# Designing a minibinder against Aphanomyces Aste57867_15408

The target was the Aste57867_15408 protein from Aphanomyces.

Target sequence: MIAHRIVRSTRLHLAGVQARATPGPSPVFEALWTRMSPHVMGKPCFGVCSDFKDGSFTYLVAIEVEEGSVLPEADWVTMAIPEHDFAVFDHKGDFTTIGETWEAIMQAKDLARDFSIPSIEKYEAGLTCDGGLAIWVATKTVQ

Starting binder: MTKEELIERLIEEVRKAVSEETVEKFRKIFERMSAKRLDRYLRLVENLIETYGDPKEIAQFLAILLAYSGLSR

Predicted starting complex, target first:
Amino acid sequence: MIAHRIVRSTRLHLAGVQARATPGPSPVFEALWTRMSPHVMGKPCFGVCSDFKDGSFTYLVAIEVEEGSVLPEADWVTMAIPEHDFAVFDHKGDFTTIGETWEAIMQAKDLARDFSIPSIEKYEAGLTCDGGLAIWVATKTVQ
Amino acid sequence: MTKEELIERLIEEVRKAVSEETVEKFRKIFERMSAKRLDRYLRLVENLIETYGDPKEIAQFLAILLAYSGLSR
Repeated sequence: MIAHRIVRSTRLHLAGVQARATPGPSPVFEALWTRMSPHVMGKPCFGVCSDFKDGSFTYLVAIEVEEGSVLPEADWVTMAIPEHDFAVFDHKGDFTTIGETWEAIMQAKDLARDFSIPSIEKYEAGLTCDGGLAIWVATKTVQ
Repeated sequence: MTKEELIERLIEEVRKAVSEETVEKFRKIFERMSAKRLDRYLRLVENLIETYGDPKEIAQFLAILLAYSGLSR
């Protein structure tokens, strides 16, 4: 069982590319991360799971940007993640094994998740394993 | 449990949260998985039922886990 910690995150303003992941093994992760590669090397970046419906969800690969900034490409979209408390699960290994950390989250028994807030994969320095990777899942803020 | 029994147990939970069209998509995915992996997924689902109890939240976890199952280099 991997440890987790509770962190209060300030509001994030993200921008990048997204695609819909349908049920089953998905090609969207490799496609989106490949496309974003010029923008995500050596700096914090994010994989965001949102809008779950009928077994599908939206996956966004993004970087943090200032509100109103000019985006590098015309089809980039923006997403705001509200200020919130998150349970942070550090991932050991590279991106190809991130499902193991998702499994650990599924096994956490005292975790009061807030499913209204998107789940965030935070890559401290891009997709390098030396840069650190963690999964942030929102927790209920009321005690 | 046989592979078929494992699949039906997983489908029982999925059906509570998704359309019948999508249930069939999940069934086809499960049919391509090993019995060992299906057993592990069923144990995860049983824990999620005890922890959360909401079929839609359980389906969210399954959707994420299955999407990542295709990662390889």

Structures and outcomes alike were computed rather than measured, so every statement about binding is a prediction.

## 1. F61M

Binder F61 lay against target I105, M106, R113 and F115. With methionine there, the variant was a better predicted binder and became the parent. M61 kept only M106 and F115, so a flexible side chain may have fitted between them more comfortably than a rigid ring.

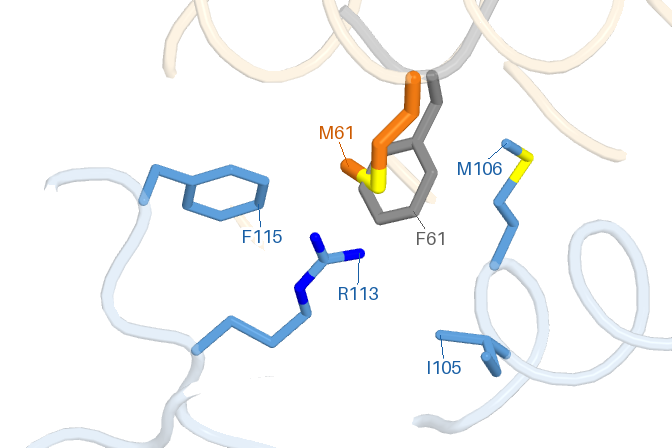
F61M near target I105, M106, R113 and F115, with the old side chain gray, the new one orange and target residues blue. Dashes in these pictures mark polar contacts in a single prediction; a bond that most other predictions lack is treated as absent in the text.

## 2. L44I

Binder L44 touched target E103 and Q107. Isoleucine was predicted to be harmless but no help, and the parent stayed. It met the same two residues, suggesting that either branching pattern suited this surface.

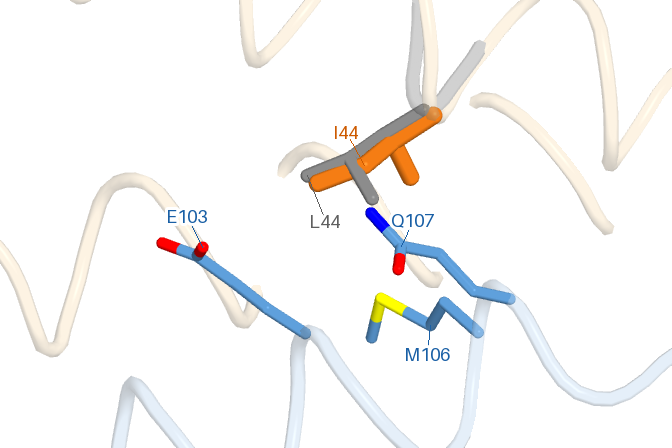
L44I beside target E103, M106 and Q107.

## 3. F30W/E57H/M61D/S69A

Binder E57 and M61 both contacted target F115, and M61 also reached M106. S69 grazed target P25, while F30 had no lasting partner. The variant scored level with the parent in the prediction and was set aside. D61 exchanged F115 for a salt bridge to target R113, and binder A67 lost its backbone hydrogen bond to target S26, so gains and losses may have cancelled.

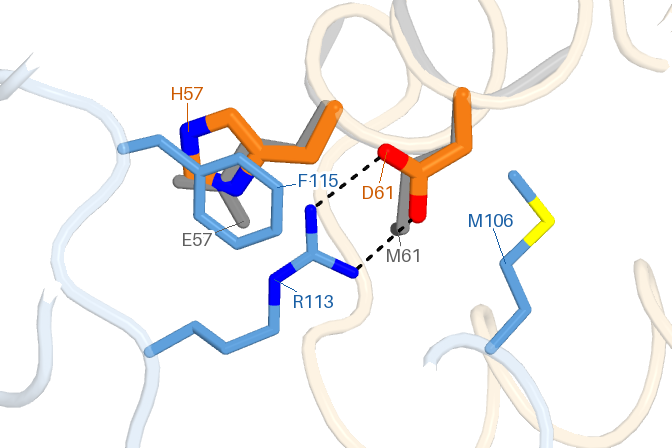
M61D and E57H with target M106, R113 and F115.

## 4. M61P

Binder M61, in helix 4, rested on target M106 and F115. The predicted effect of proline was negative, and methionine stayed. Both contacts survived, so the cost probably lay in the helix, where proline cannot donate a backbone hydrogen bond.

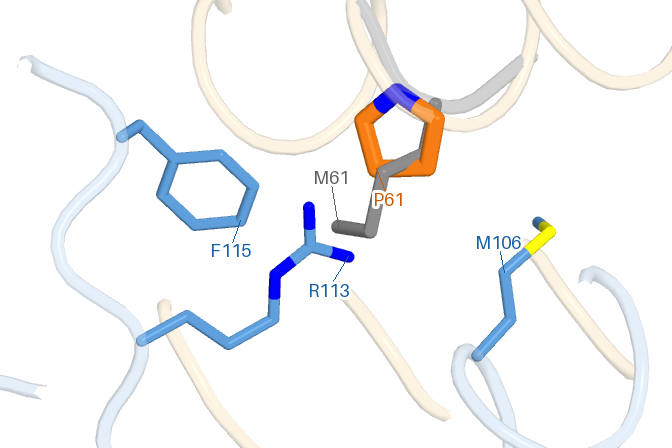
M61P near target M106, R113 and F115.

## 5. S72T

Binder S72, in the terminal loop, only brushed target T96. Threonine made no appreciable predicted difference and was not kept. Its contact was just as faint, as might be expected at the rim of an interface.

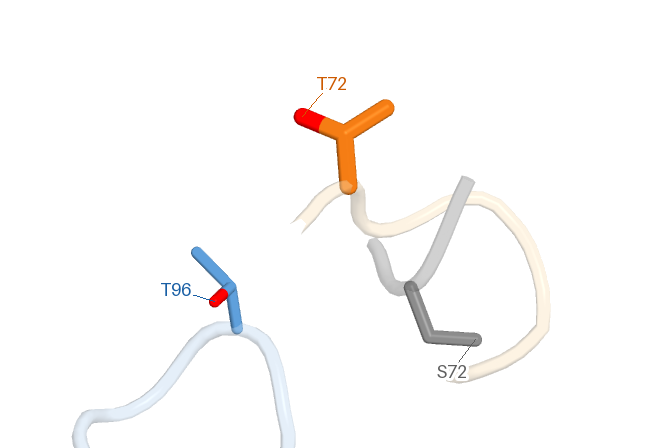
S72T next to target T96.

## 6. T22F/Y52W/I64L/Y68V

Binder T22 hydrogen-bonded to target D54, and Y52 contacted target L111, R113 and F115. Binder I64 met target F52, F57 and W102, while Y68 sat among target F29, F95, I98 and W102 and hydrogen-bonded to E121.

This variant was a far poorer predicted binder and was dropped. W52 kept its partners, but F22 lost the bonds to D54, L64 lost F52, and V68 only skimmed target I98 and G99. Emptying the tyrosine's pocket was a plausible cause, though no change was isolated.

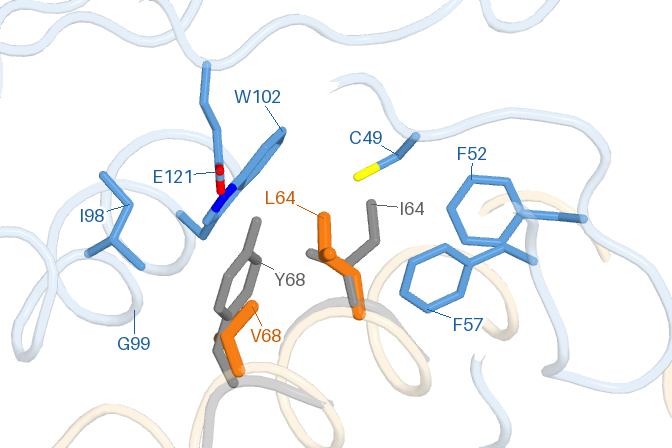
Y68V and I64L among target C49, F52, F57, I98, G99, W102 and E121.

## 7. F26Y/M61L/L65T/S72P

Binder F26 touched target P23 and G55, M61 met M106 and F115, L65 met E103 and M106, and S72 grazed T96. The predicted effect was strongly negative, so the parent stayed. All four positions kept their partners, and although binder L71 lost target F95, the contacts did not account for so large a drop.

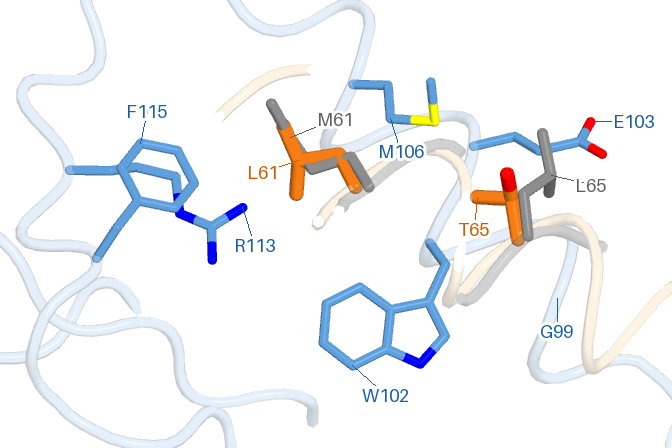
M61L and L65T with target G99, W102, E103, M106, R113 and F115.

## 8. A67G

Binder A67 nestled against target F29 and F57 and shared a backbone hydrogen bond with S26. Glycine was predicted to be harmful and was rejected. The hydrogen bond remained, but both aromatic contacts vanished. The methyl group probably filled a small hollow, and glycine may also have loosened the helix.

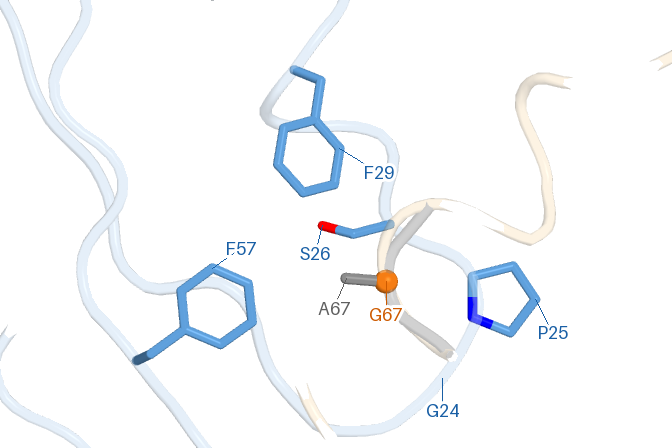
A67G near target G24, P25, S26, F29 and F57.

## 9. L48Q/E57D/M61L/L65R

Binder L48, M61 and L65 surrounded target M106. L65 also touched target E103, and E57 and M61 touched F115. In predicted binding the variant scored below the parent, which was retained.

Q48 gained a hydrogen bond to the target's M106 backbone, and R65 gained one to the G99 backbone plus a salt bridge to E103. These may not have repaid the cost of burying polar groups around a methionine, though the other two changes could also have contributed.

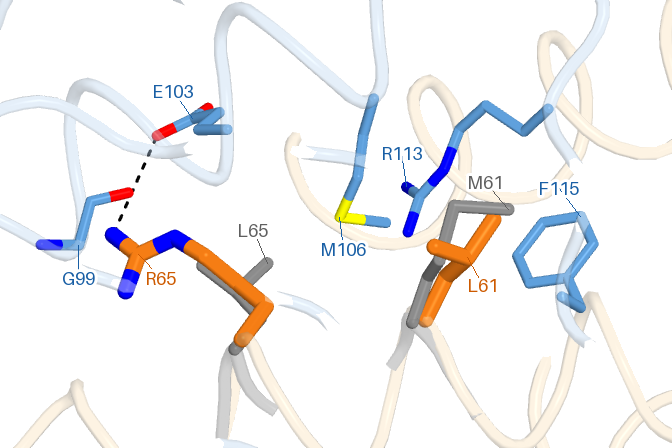
L65R and M61L with target G99, E103, M106, R113 and F115.

## 10. I29F/L44M

Binder I29 lay on target P23 and G24, and L44 on E103 and Q107. The pair gave a poorer predicted binder and was discarded. The new phenylalanine shifted to target G24 and P25, and M44 added M106. These contacts offered no clear explanation.

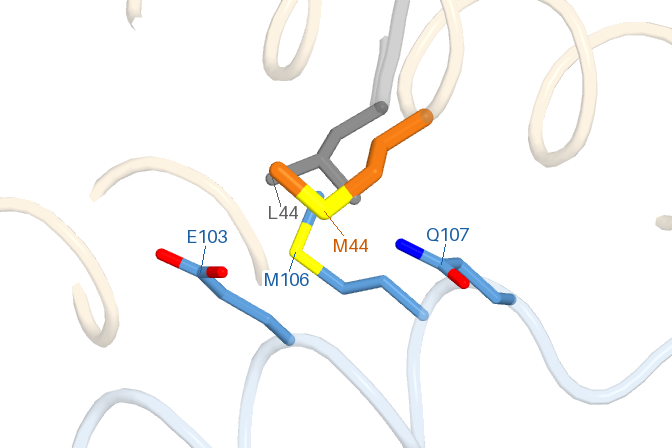
L44M beside target E103, M106 and Q107.

## 11. A67V

Binder A67 touched target F29 and F57, with its backbone bonded to S26. For valine the predicted effect was negative, and alanine stayed. V67 added target A21, T22 and P23 but lost the S26 bond, perhaps because its bulk displaced that stretch of the target. With glycine also disfavored, the site seemed sized for alanine.

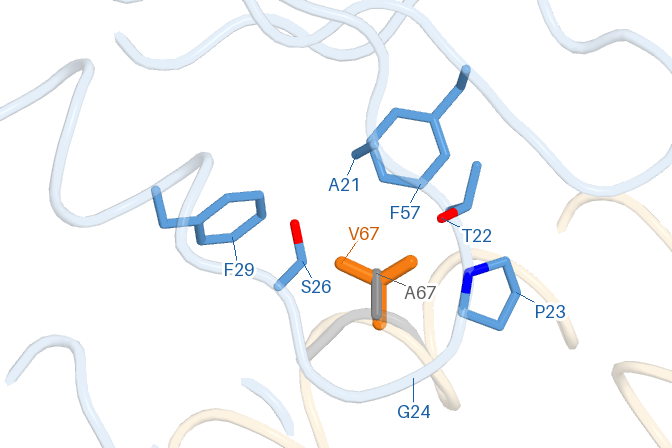
A67V with target A21, T22, P23, G24, S26, F29 and F57.

## 12. E57A/L66R/A67M/L71E

Binder E57 contacted target F115, L66 brushed G24 and P25, A67 met S26, F29 and F57, and L71 covered F29, F95 and T96. Together the changes were predicted to be very harmful and were abandoned. The model could not place this binder reliably, so no new contacts could be read. Crowding at 67 and a charge at 71 beside aromatic rings were both possible causes.

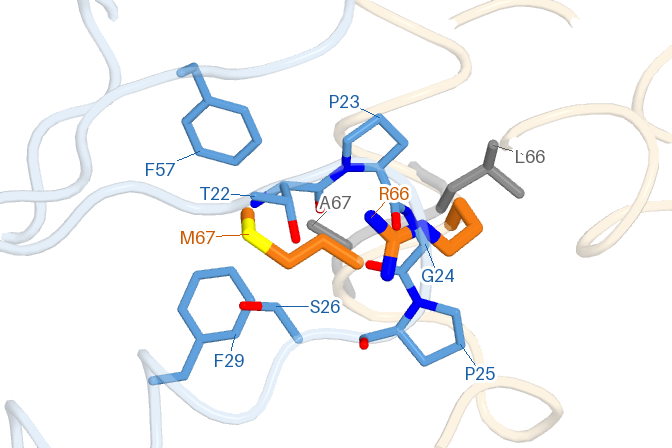
A67M and L66R, laid onto the parent's pose, near target T22, P23, G24, P25, S26, F29 and F57.

## 13. Y41N/E50D/E57L/A63P

Binder Y41 lightly touched target E103, as A63 did G55 and F57. E50 formed a salt bridge with target K109, and E57 met F115. The predicted effect was neutral, leaving the parent in place. N41 and D50 lost their partners, L57 kept F115, and P63 sat more firmly on G55 and F57. The K109 bridge therefore looked dispensable, unless other gains masked its loss.

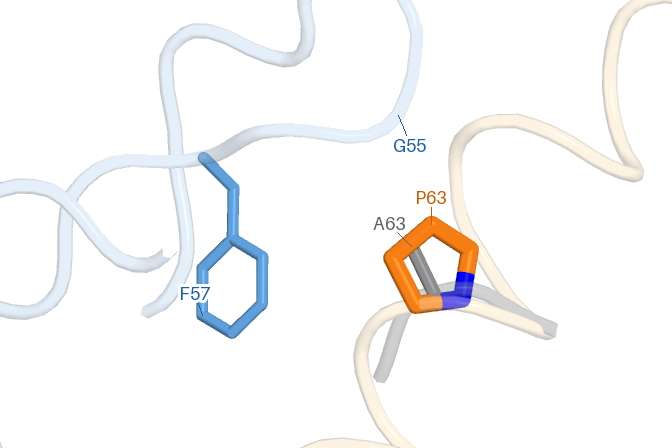
A63P against target G55 and F57.

## 14. V18L/E57D

Binder V18 touched target D54, and E57 touched F115. These conservative changes were predicted to be harmless, but brought no gain and were not kept. Both contacts persisted, suggesting some latitude in side-chain length.

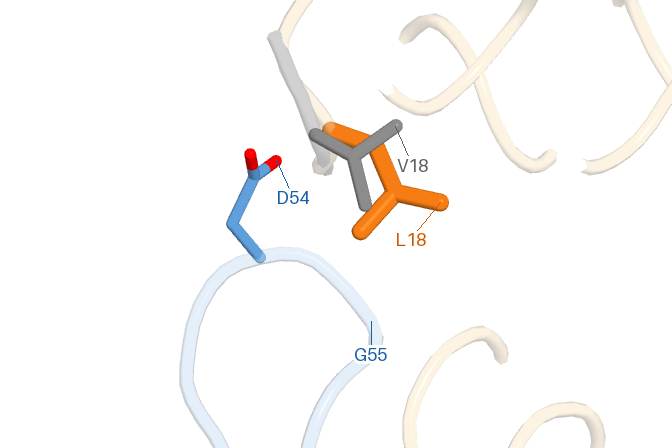
V18L near target D54 and G55.

## 15. E50F/A67V

Binder E50 paired with target K109, while A67 contacted S26, F29 and F57. The variant was a poorer predicted binder than the parent and was dropped. F50 found no stable partner, and V67 again lost the S26 bond. Since A67V alone had been harmful, it may have sufficed to explain this result.

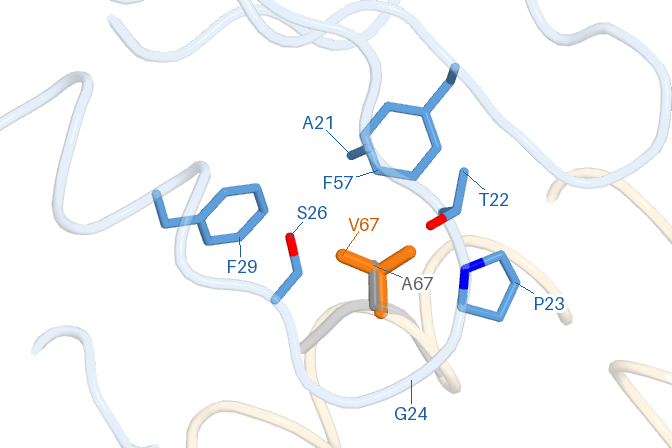
A67V among target A21, T22, P23, G24, S26, F29 and F57.

## 16. A17F/Q60E

Binder A17 had no regular contact with the target, and Q60 lay against target F52 and F115. The predicted effect was positive, and this variant became the parent. F17 stayed clear of the target and E60 kept the same partners. Elsewhere, binder K25 gained target P23 and A63 gained F52 and G55, while a few other contacts were lost. The contacts did not reveal which change helped.

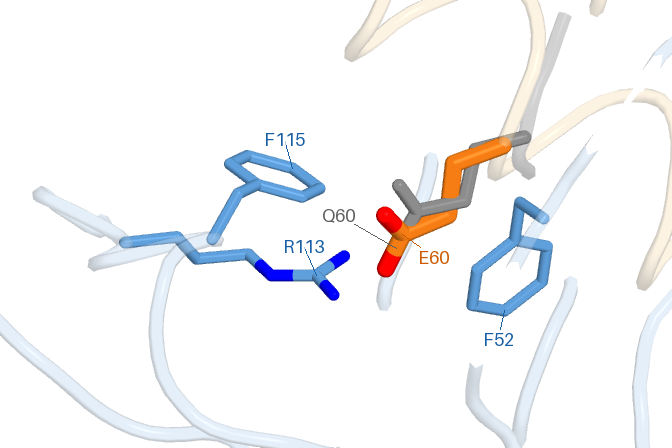
Q60E near target F52, R113 and F115.

## 17. L44I/Y52I/M61D/G70S

In the new parent, binder L44 touched target E103, M106 and Q107, Y52 touched F115, and M61 touched M106 and F115. G70 had no lasting contact. The set was predicted to be helpful, and all four changes were carried forward.

I44 and I52 kept their partners. D61 added a salt bridge to target R113, this time retaining F115, and S70 reached target G24 and P25. L44I alone, and M61D in another set, had given no gain earlier, so the benefit may have depended on the combination.

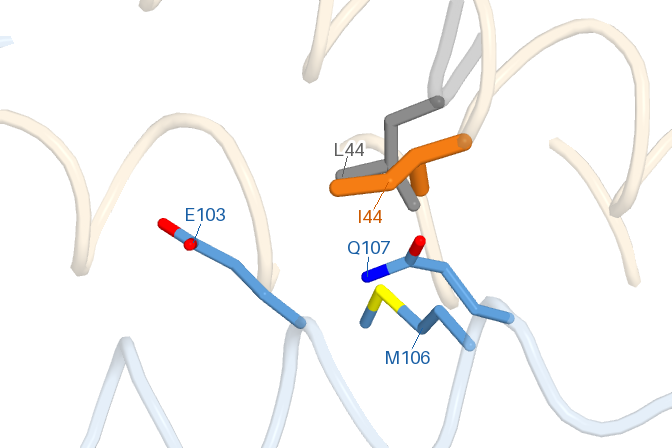
L44I with target E103, M106 and Q107.

## 18. I44Q

Binder I44 spanned target E103, M106 and Q107. With glutamine, predicted binding fell below the parent's, so isoleucine stayed. Q44 hydrogen-bonded to target Q107 and the E103 backbone but lost M106, while binder N47 lost its hold on Q107. Nonpolar packing was apparently worth more here than the new hydrogen bonds.

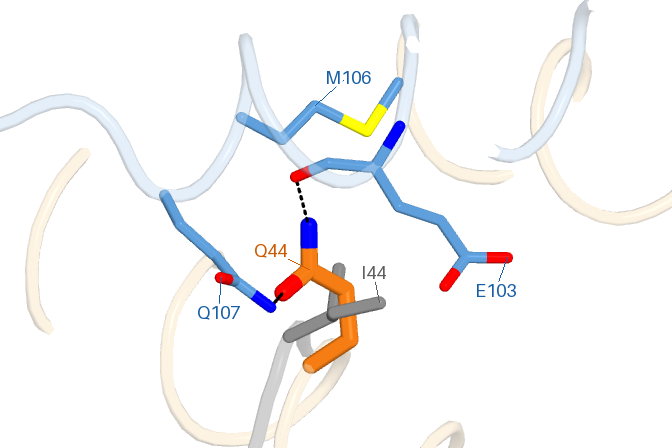
I44Q beside target E103, M106 and Q107.

## 19. S19Y/E57K/A63E/Y68Q

Binder S19 hydrogen-bonded to target D54, E57 touched F115, and A63 met F52, G55 and F57. Y68 filled the pocket of target F29, F95, I98, G99, W102 and E121. The variant was a much poorer predicted binder and was rejected.

Binder positions 19 and 22 both lost their hydrogen bonds to D54, and E63 lost G55 and F57. Q68 still bonded to E121 but no longer reached F29, F95 or G99. As in variant 6, the D54 bonds and the tyrosine ring went together, so their contributions could not be separated.

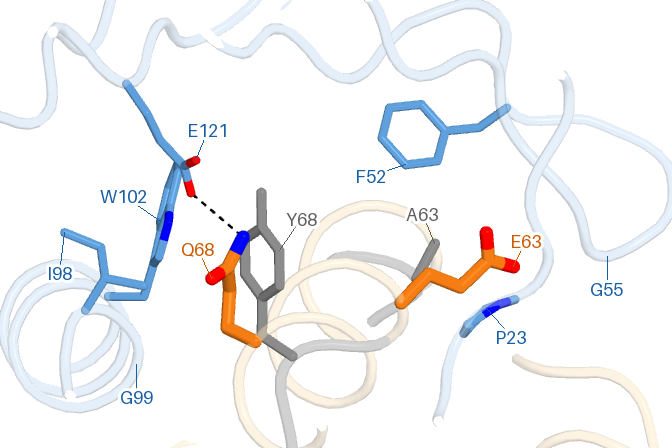
Y68Q and A63E with target P23, F52, G55, I98, G99, W102 and E121.

## The best design

Variant 17 was the best overall, a far better predicted binder than the start, with a confidently modelled interface. It carried A17F/L44I/Y52I/Q60E/F61D/G70S.

Final sequence: MTKEELIERLIEEVRKFVSEETVEKFRKIFERMSAKRLDRYLRIVENLIETIGDPKEIAEDLAILLAYSSLSR

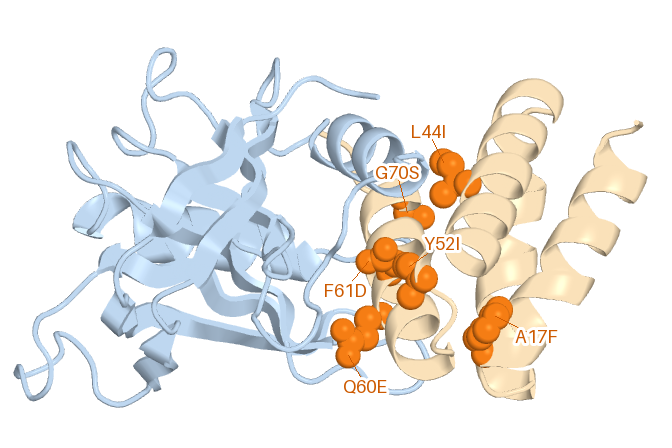
The final complex, with the target pale blue, the binder pale orange and side chains that differ from the start as orange spheres.

## What this target wants from a binder

The predictions favored an interface centered on binder helix 4, with I64, A67, Y68 and L71 covering the target's aromatic patch of F29, F52, F57, F95 and W102. Alanine was preferred at 67, where both glycine and valine did worse. Tyrosine suited 68, offering a ring for the pocket and a hydroxyl for target E121, although it was only replaced alongside other changes.

Around target M106, the predictions favored leucine or isoleucine at binder 44 and, less certainly, leucine at 48 and 65. At 61, methionine outdid phenylalanine, and the best design used aspartate to pair with target R113. Small hydroxyl side chains at binder 19 and 22 held target D54 and appeared worth keeping, whereas 18, 57 and 72 tolerated modest changes.

The predictions argued against proline at 61, crowding at 67, shrinking Y68, and trading nonpolar packing near target M106 for extra polar bonds.